Side chains at the interface of a minibinder and HxsD

The starting design is a 78-residue minibinder with three helices, modelled against a mostly helical stretch near the C-terminus of its target, the His-Xaa-Ser system protein HxsD from Tistrella. All structures and outcomes here come from computational prediction, with nothing measured in a laboratory.

Target sequence: MPSPASKIATTVEPEQLLRLDIAYPAEAVLHTAYEMAADALIWLVPDAPEDTRLVAFARRLPDGVPVDAALIARFLERLTDQSLRVMLRDRTAGMRDAVFRTAMAALIPG

Starting design: SFPEFLRRLAEVAKSARGNPKKLANLAKLMKAVDEAFPDTGENATGGQDPDDVIADDIAKMTRLLEEVEAANAIVDNS

A model of the two together, with the target as the first chain:
Amino acid sequence: MPSPASKIATTVEPEQLLRLDIAYPAEAVLHTAYEMAADALIWLVPDAPEDTRLVAFARRLPDGVPVDAALIARFLERLTDQSLRVMLRDRTAGMRDAVFRTAMAALIPG
Amino acid sequence: SFPEFLRRLAEVAKSARGNPKKLANLAKLMKAVDEAFPDTGENATGGQDPDDVIADDIAKMTRLLEEVEAANAIVDNS
Repeated sequence: MPSPASKIATTVEPEQLLRLDIAYPAEAVLHTAYEMAADALIWLVPDAPEDTRLVAFARRLPDGVPVDAALIARFLERLTDQSLRVMLRDRTAGMRDAVFRTAMAALIPG
Repeated sequence: SFPEFLRRLAEVAKSARGNPKKLANLAKLMKAVDEAFPDTGENATGGQDPDDVIADDIAKMTRLLEEVEAANAIVDNS
């Protein structure tokens, strides 16, 4: 039996599609979409070509503000910021792991 | 630099083998390092260069290591 969420995911036609390199973390894309939800409907499209993400944009209301280049530019600006935050978090976790591995290795003779 | 931090950390850890007081000092350092890292990505925005954020984190870890080195010197003199 399909969930209510599956019904929502299939009913909105995008006005614009933005292709992103897969290097943009999905977490950053989703967070940015959440932050801008008041400005437009924004979602990740399934089945994007390999090594890409597709982000869809649609106006919130049929007679509302259309999706334009300025909105997409604001999305990209915020997405860059969120991507840097995710990348720093992940790099910092790697450094933390190196610290612990170094200390543990040094505690054990030979 | 981060490689130099790791080298100094290894020397501190090596000196702590079989020494309960130095092990306690090392454990405090390791806890402080673990606590310091979880939040670094949250402040990367708004004009802070990612490289500067990481350099600040390395500086913080180095200061904590220096505190342990000093505490261990006290142990050696007691």

The binder's first helix lays hydrophobic side chains along the target from Met95 to Leu107. Its second helix shares that surface and forms a salt bridge from binder Asp34 to target Arg96. The following loop and third helix cover the target from Leu84 to Met95. Each variant is made from the best design so far and compared with it.

The p.Arg17Trp variant shows essentially unchanged predicted binding. Binder Arg17, in the loop after the first helix, hydrogen bonds to the backbone of target Ala106 and Ile108 and rests against Leu107 and Pro109. Tryptophan keeps only the Pro109 contact, while a backbone hydrogen bond appears between binder Gly46 and target Asp81. The arginine's bonds may be worth little, or their loss may be offset. The starting design stays.

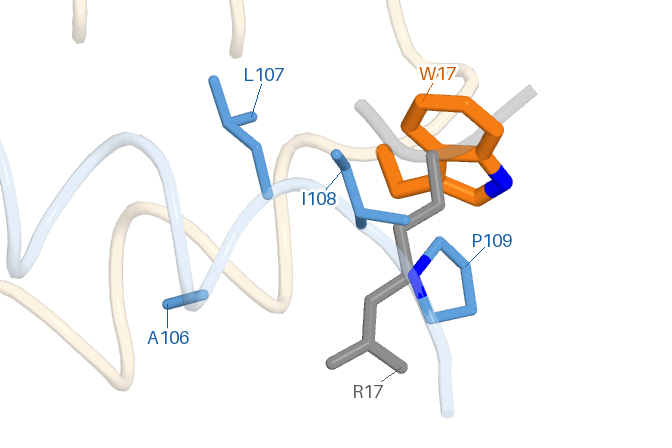
The p.Arg17Trp site, with the old side chain gray, the new one orange, and target Ala106, Leu107, Ile108 and Pro109 blue. In every panel, a dashed line is a polar contact in that particular model; the text goes by what most predictions agree on, which may be fewer bonds.

Variant p.Met30Trp brings a predicted loss of affinity. In the binder's second helix, Met30 lies against target Val99, Phe100 and Ala103, and tryptophan retains the latter two. The surface is hydrophobic, but a large, rigid ring probably fits it less comfortably than a slimmer side chain. Methionine is kept.

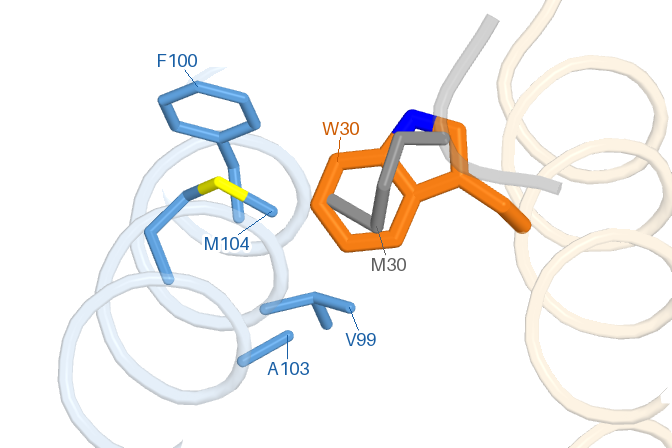
The p.Met30Trp site beside target Val99, Phe100, Ala103 and Met104.

Owing to p.Gly41Ile, the complex is predicted to strengthen. Gly41, in the binder's second helix, only grazes target Arg85 and Arg89, whereas isoleucine settles against both and against Leu88. Binder Gly46 also gains a backbone hydrogen bond to target Asp81. Arginine has a hydrocarbon stem beneath its charged tip, so these target residues plausibly form a nonpolar patch that glycine leaves uncovered. The mutation is carried forward.

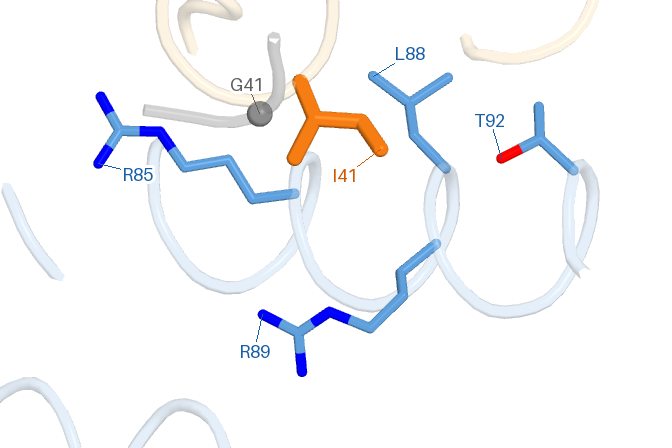
The p.Gly41Ile site with target Arg85, Leu88, Arg89 and Thr92.

The p.Phe5Ile variant shows poorer predicted binding. Phe5 reaches from the binder's first helix to target Val99, but isoleucine makes no lasting contact with the target. Contacts shift elsewhere too, including loss of the bond from binder Gly46 to target Asp81. Since both side chains are hydrophobic, the ring's reach and shape seem to matter. Phenylalanine stays.

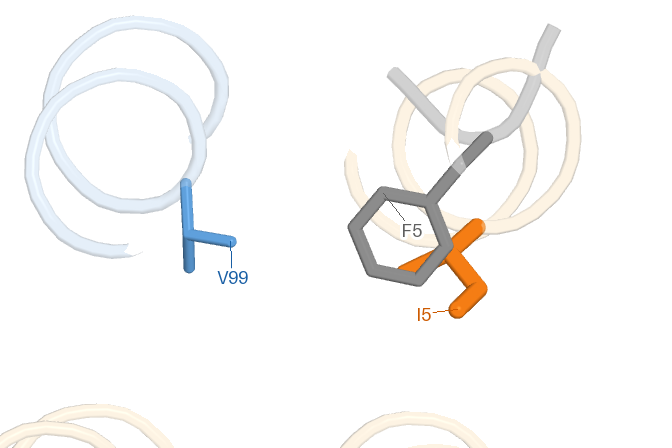
The p.Phe5Ile site and target Val99.

Variant p.Asp57Leu gives a predicted gain in affinity. Asp57, in the binder's third helix, has no stable target contact, and leucine merely brushes target Thr92. Elsewhere, binder Pro50 picks up target Met87. These small changes do not fully explain the result, though removing a charge beside a hydrophobic interface may make that region easier to bury. Leu57 joins Ile41 in the best design so far.

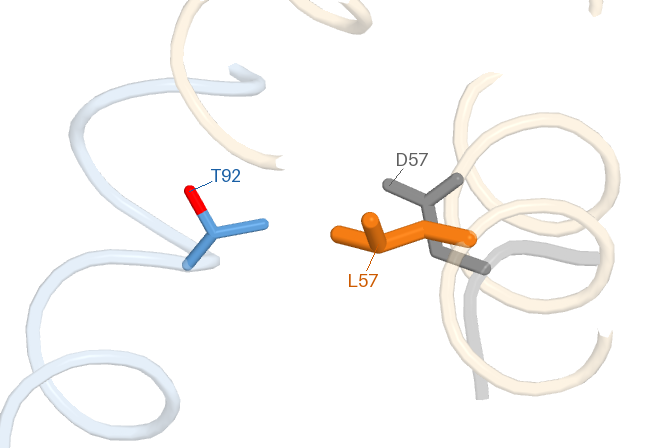
The p.Asp57Leu site and target Thr92.

With p.Ile41Glu, the modelled complex weakens. Glutamate gives up the isoleucine's packing against target Arg85, Leu88 and Arg89 and finds no steady partner, while binder Ala44 loses its hold on target Leu84 and Arg85. An acid near arginines might look attractive, yet no salt bridge forms, which suggests that this patch rewards nonpolar packing. Isoleucine is retained.

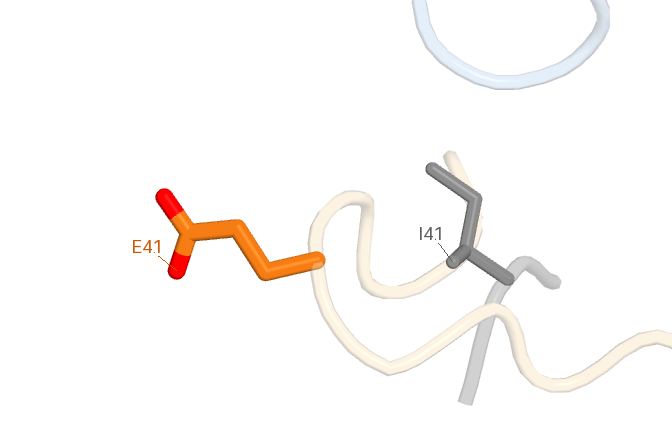
The p.Ile41Glu site, with the old binder laid onto the new pose and no target residue near enough to draw.

The p.Leu9Ile + p.Phe37Glu variant shows weaker computed binding. In the binder's first helix, residue 9 keeps target Val99 and Ala103 but loses Thr102. In the second, Phe37 covers target Thr92, Met95 and Arg96, whereas glutamate scarcely reaches Arg96. The salt bridge from binder Asp34 to that arginine also disappears. Trading a well-packed ring for a charge is a plausible cost, but the two mutations cannot be judged separately. Neither is kept.

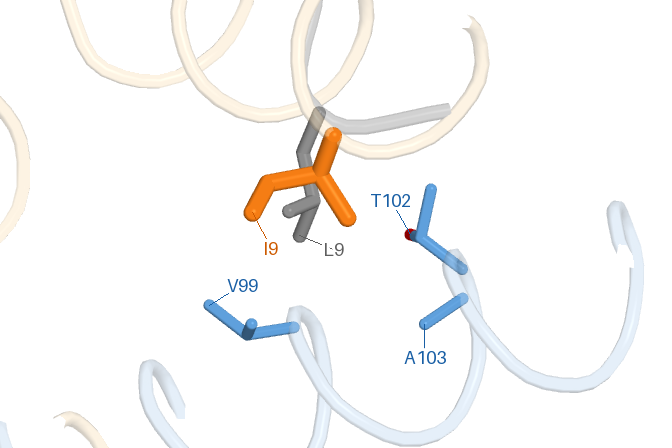
The p.Leu9Ile site with target Val99, Thr102 and Ala103.

Variant p.Glu42Asp leaves predicted affinity about level. At this position in the binder's second helix, either acid makes only glancing contact with target Arg85. Shortening a peripheral side chain while preserving its charge apparently changes little, and Glu42 stays.

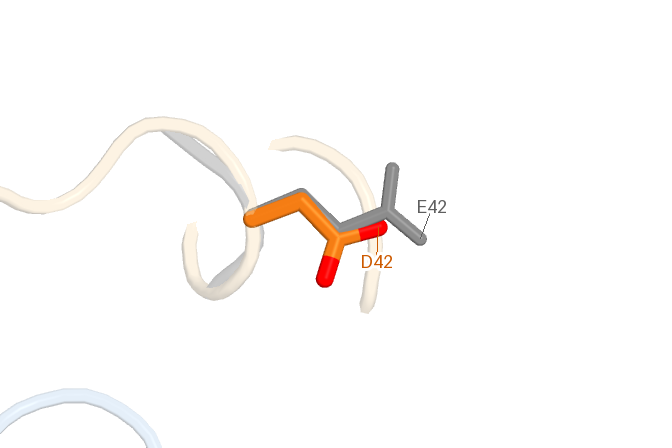
The p.Glu42Asp site, with no target residue close enough to be shown.

After p.Phe2Leu, the complex is expected to hold much as before. Phe2, at the start of the binder's first helix, contacts target Met95, Ala98 and Val99, while leucine reaches only Met95. A smaller hydrophobic residue seems sufficient here, even with some packing lost elsewhere. The mutation offers no advantage and is not adopted.

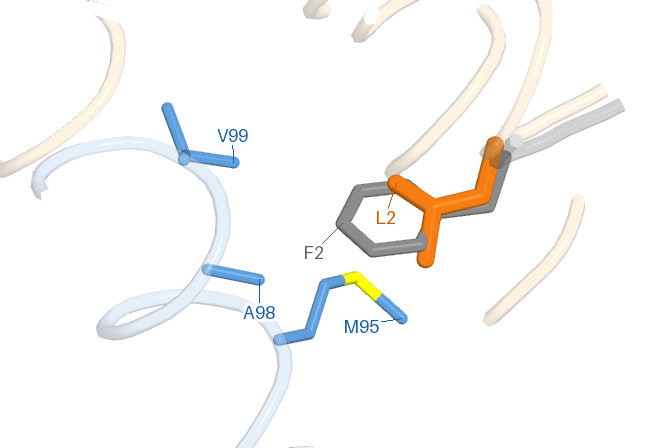
The p.Phe2Leu site with target Met95, Ala98 and Val99.

The p.Arg17Ala variant shows about the same predicted binding. In the best design so far, binder Arg17 hydrogen bonds to the backbone of target Ala106 and leans on Leu107 and Pro109. Alanine retains just a faint touch on Leu107. As with tryptophan, losing the hydrogen bond has no evident cost, perhaps because water can replace it at the interface edge. Arginine remains.

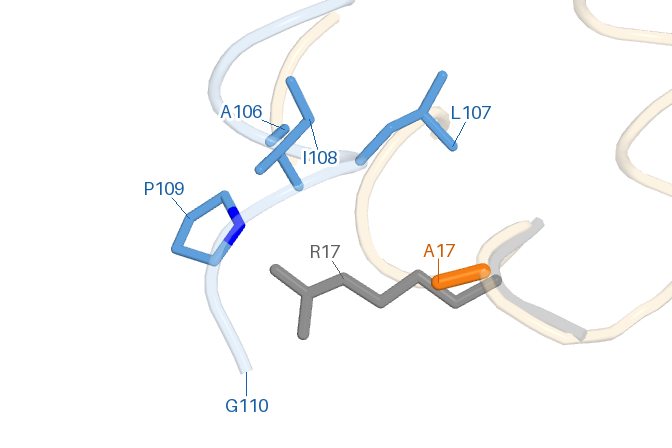
The p.Arg17Ala site beside target residues Ala106 through Gly110.

Variant p.Ala10Arg + p.Asp51Asn comes out near parity in predicted affinity. Ala10, in the binder's first helix, skims target Thr102 and Ala106, and arginine makes fuller contact with Thr102. In the third helix, the salt bridge from binder Asp51 to target Arg91 becomes a hydrogen bond from neutral asparagine. Both effects may be small, or they may cancel. Neither mutation goes forward.

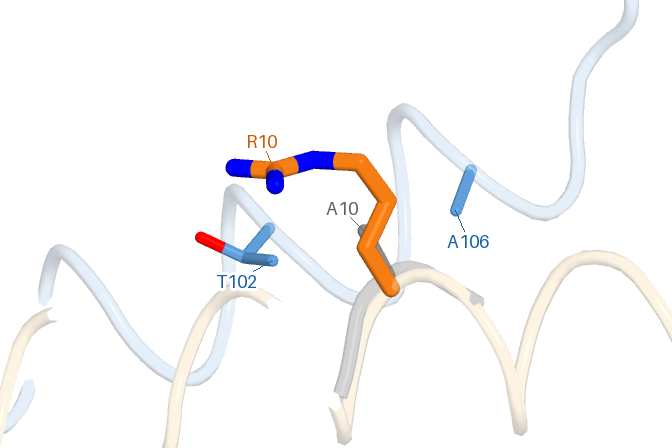
The p.Ala10Arg site with target Thr102 and Ala106.

Owing to p.Arg17Val + p.Ile41Gln, the complex is predicted to weaken. Valine in the binder's loop keeps target Leu107 but loses Ala106 and Pro109. Glutamine at binder position 41 has no persistent contact, abandoning target Arg85, Leu88 and Arg89. Neither mutation is tested alone, although the result fits the earlier tolerance at position 17 and the poor showing of a polar residue at 41. Both are set aside.

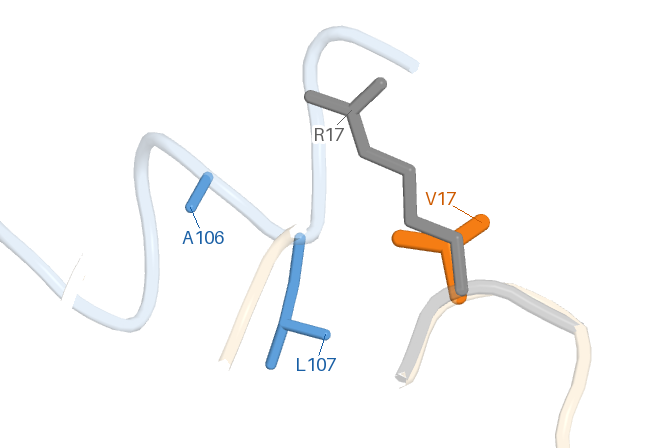
The p.Arg17Val site with target Ala106 and Leu107, the old binder laid onto the new pose.

The p.Phe37Met variant shows poorer modelled binding. Methionine in the binder's second helix still meets target Met95 and Arg96 but misses Thr92. Binder Phe5 also loses target Val99, and binder Ile54 loses target Thr92. The broad aromatic ring may support the surrounding packing in a way that a flexible chain cannot, even a hydrophobic one. Phe37 is kept.

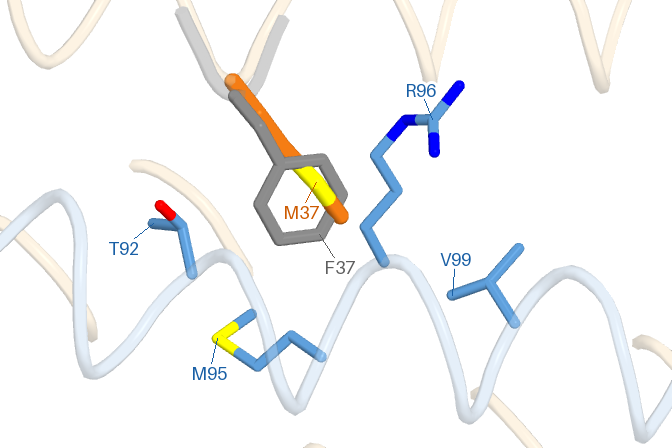
The p.Phe37Met site with target Thr92, Met95, Arg96 and Val99.

Variant p.Met30Ile yields no clear change in predicted affinity. Binder Met30 now touches target Val99 and Ala103, while isoleucine touches Phe100 and Ala103. Tryptophan has those same partners and fares worse, so size or shape is a likelier explanation for its result than the missing Val99 contact. Methionine stays in place.

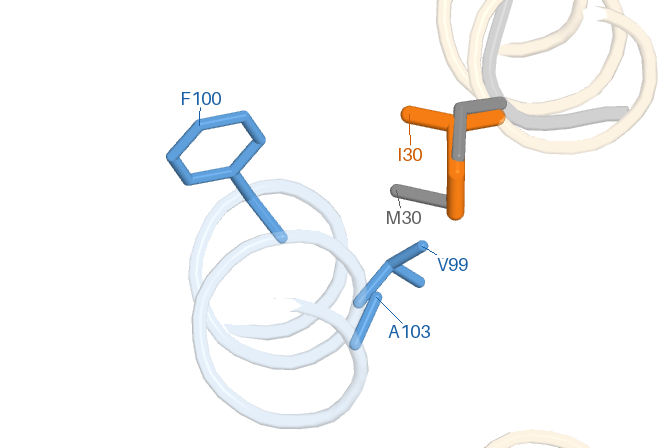
The p.Met30Ile site with target Val99, Phe100 and Ala103.

With p.Pro38Asp + p.Thr45Lys, the modelled complex strengthens. Pro38, in the binder's second helix, hardly meets target Arg96, whereas aspartate forms a salt bridge with it. In the binder's loop, Thr45 lightly contacts target Asp81 and Leu84, and lysine makes a salt bridge to Asp81, though it sits near the like charge of target Arg85. Binder Phe37 gains target Val99 as binder Val33 loses it. Charge pairing may help, as may removing proline from a helix, but neither mutation can be credited alone. Both are carried forward.

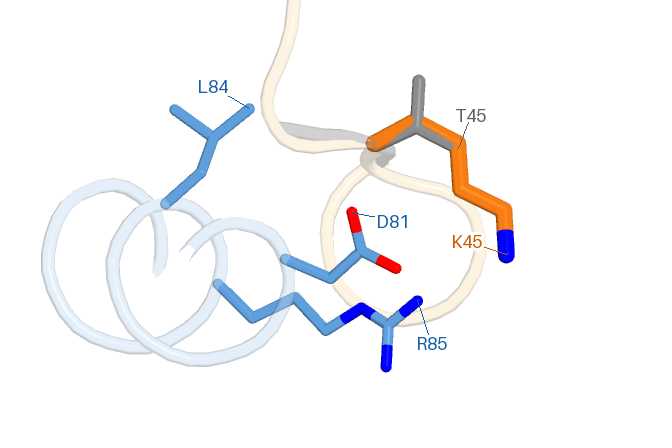
The p.Thr45Lys site with target Asp81, Leu84 and Arg85.

The p.Phe2Tyr variant shows essentially unchanged computed binding. Tyrosine keeps the ring's contacts with target Met95 and Val99 and adds a hydrogen bond to the Met95 backbone, but loses Ala98. Binder Leu6 also loses target Thr102. The new bond may only repay the lost packing and the cost of taking a hydroxyl out of water. Phe2 is retained.

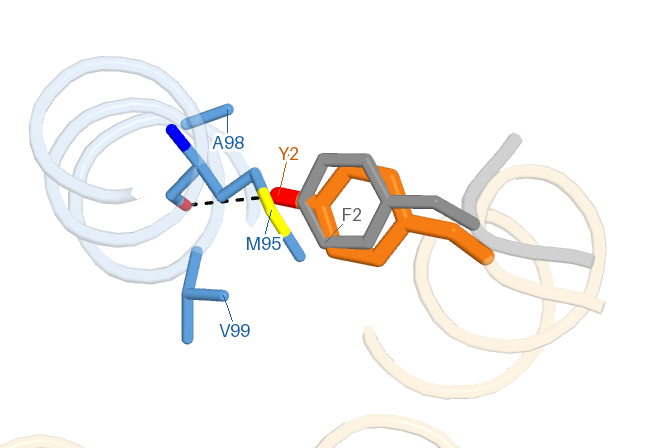
The p.Phe2Tyr site with target Met95, Ala98 and Val99.

The best design overall is p.Pro38Asp + p.Gly41Ile + p.Thr45Lys + p.Asp57Leu. Its predicted binding is far better than that of the starting design, and its interface is modelled with confidence.

Final design: SFPEFLRRLAEVAKSARGNPKKLANLAKLMKAVDEAFDDTIENAKGGQDPDDVIADLIAKMTRLLEEVEAANAIVDNS

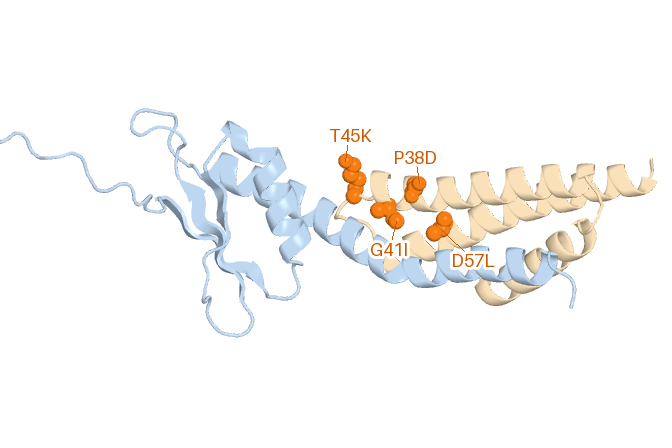
The final complex, with the target pale blue, the binder pale orange, and side chains that differ from the start as orange spheres.

Against this target, the predictions favor an extended hydrophobic face flanked by complementary charges. On the binder, they favor isoleucine at 41 against target Arg85, Leu88 and Arg89, phenylalanine at 37 over Thr92, Met95, Arg96 and Val99, and phenylalanine at 5 reaching Val99. Leucine is preferred to aspartate at binder position 57 despite little direct contact. Binder Asp38 and Lys45 are favored as a pair, facing target Arg96 and Asp81 respectively. Binder Leu6, Leu9, Asp34 and Ile54 also line the interface, though their individual contributions are untested.

Binder position 2 accepts leucine or either aromatic residue tried, 30 accepts methionine or isoleucine, 42 takes either acid, and 17 tolerates side chains as different as alanine and tryptophan. The predictions argue against glycine or polar residues at 41, replacing the rings at 5 and 37, and a side chain as bulky as tryptophan at 30.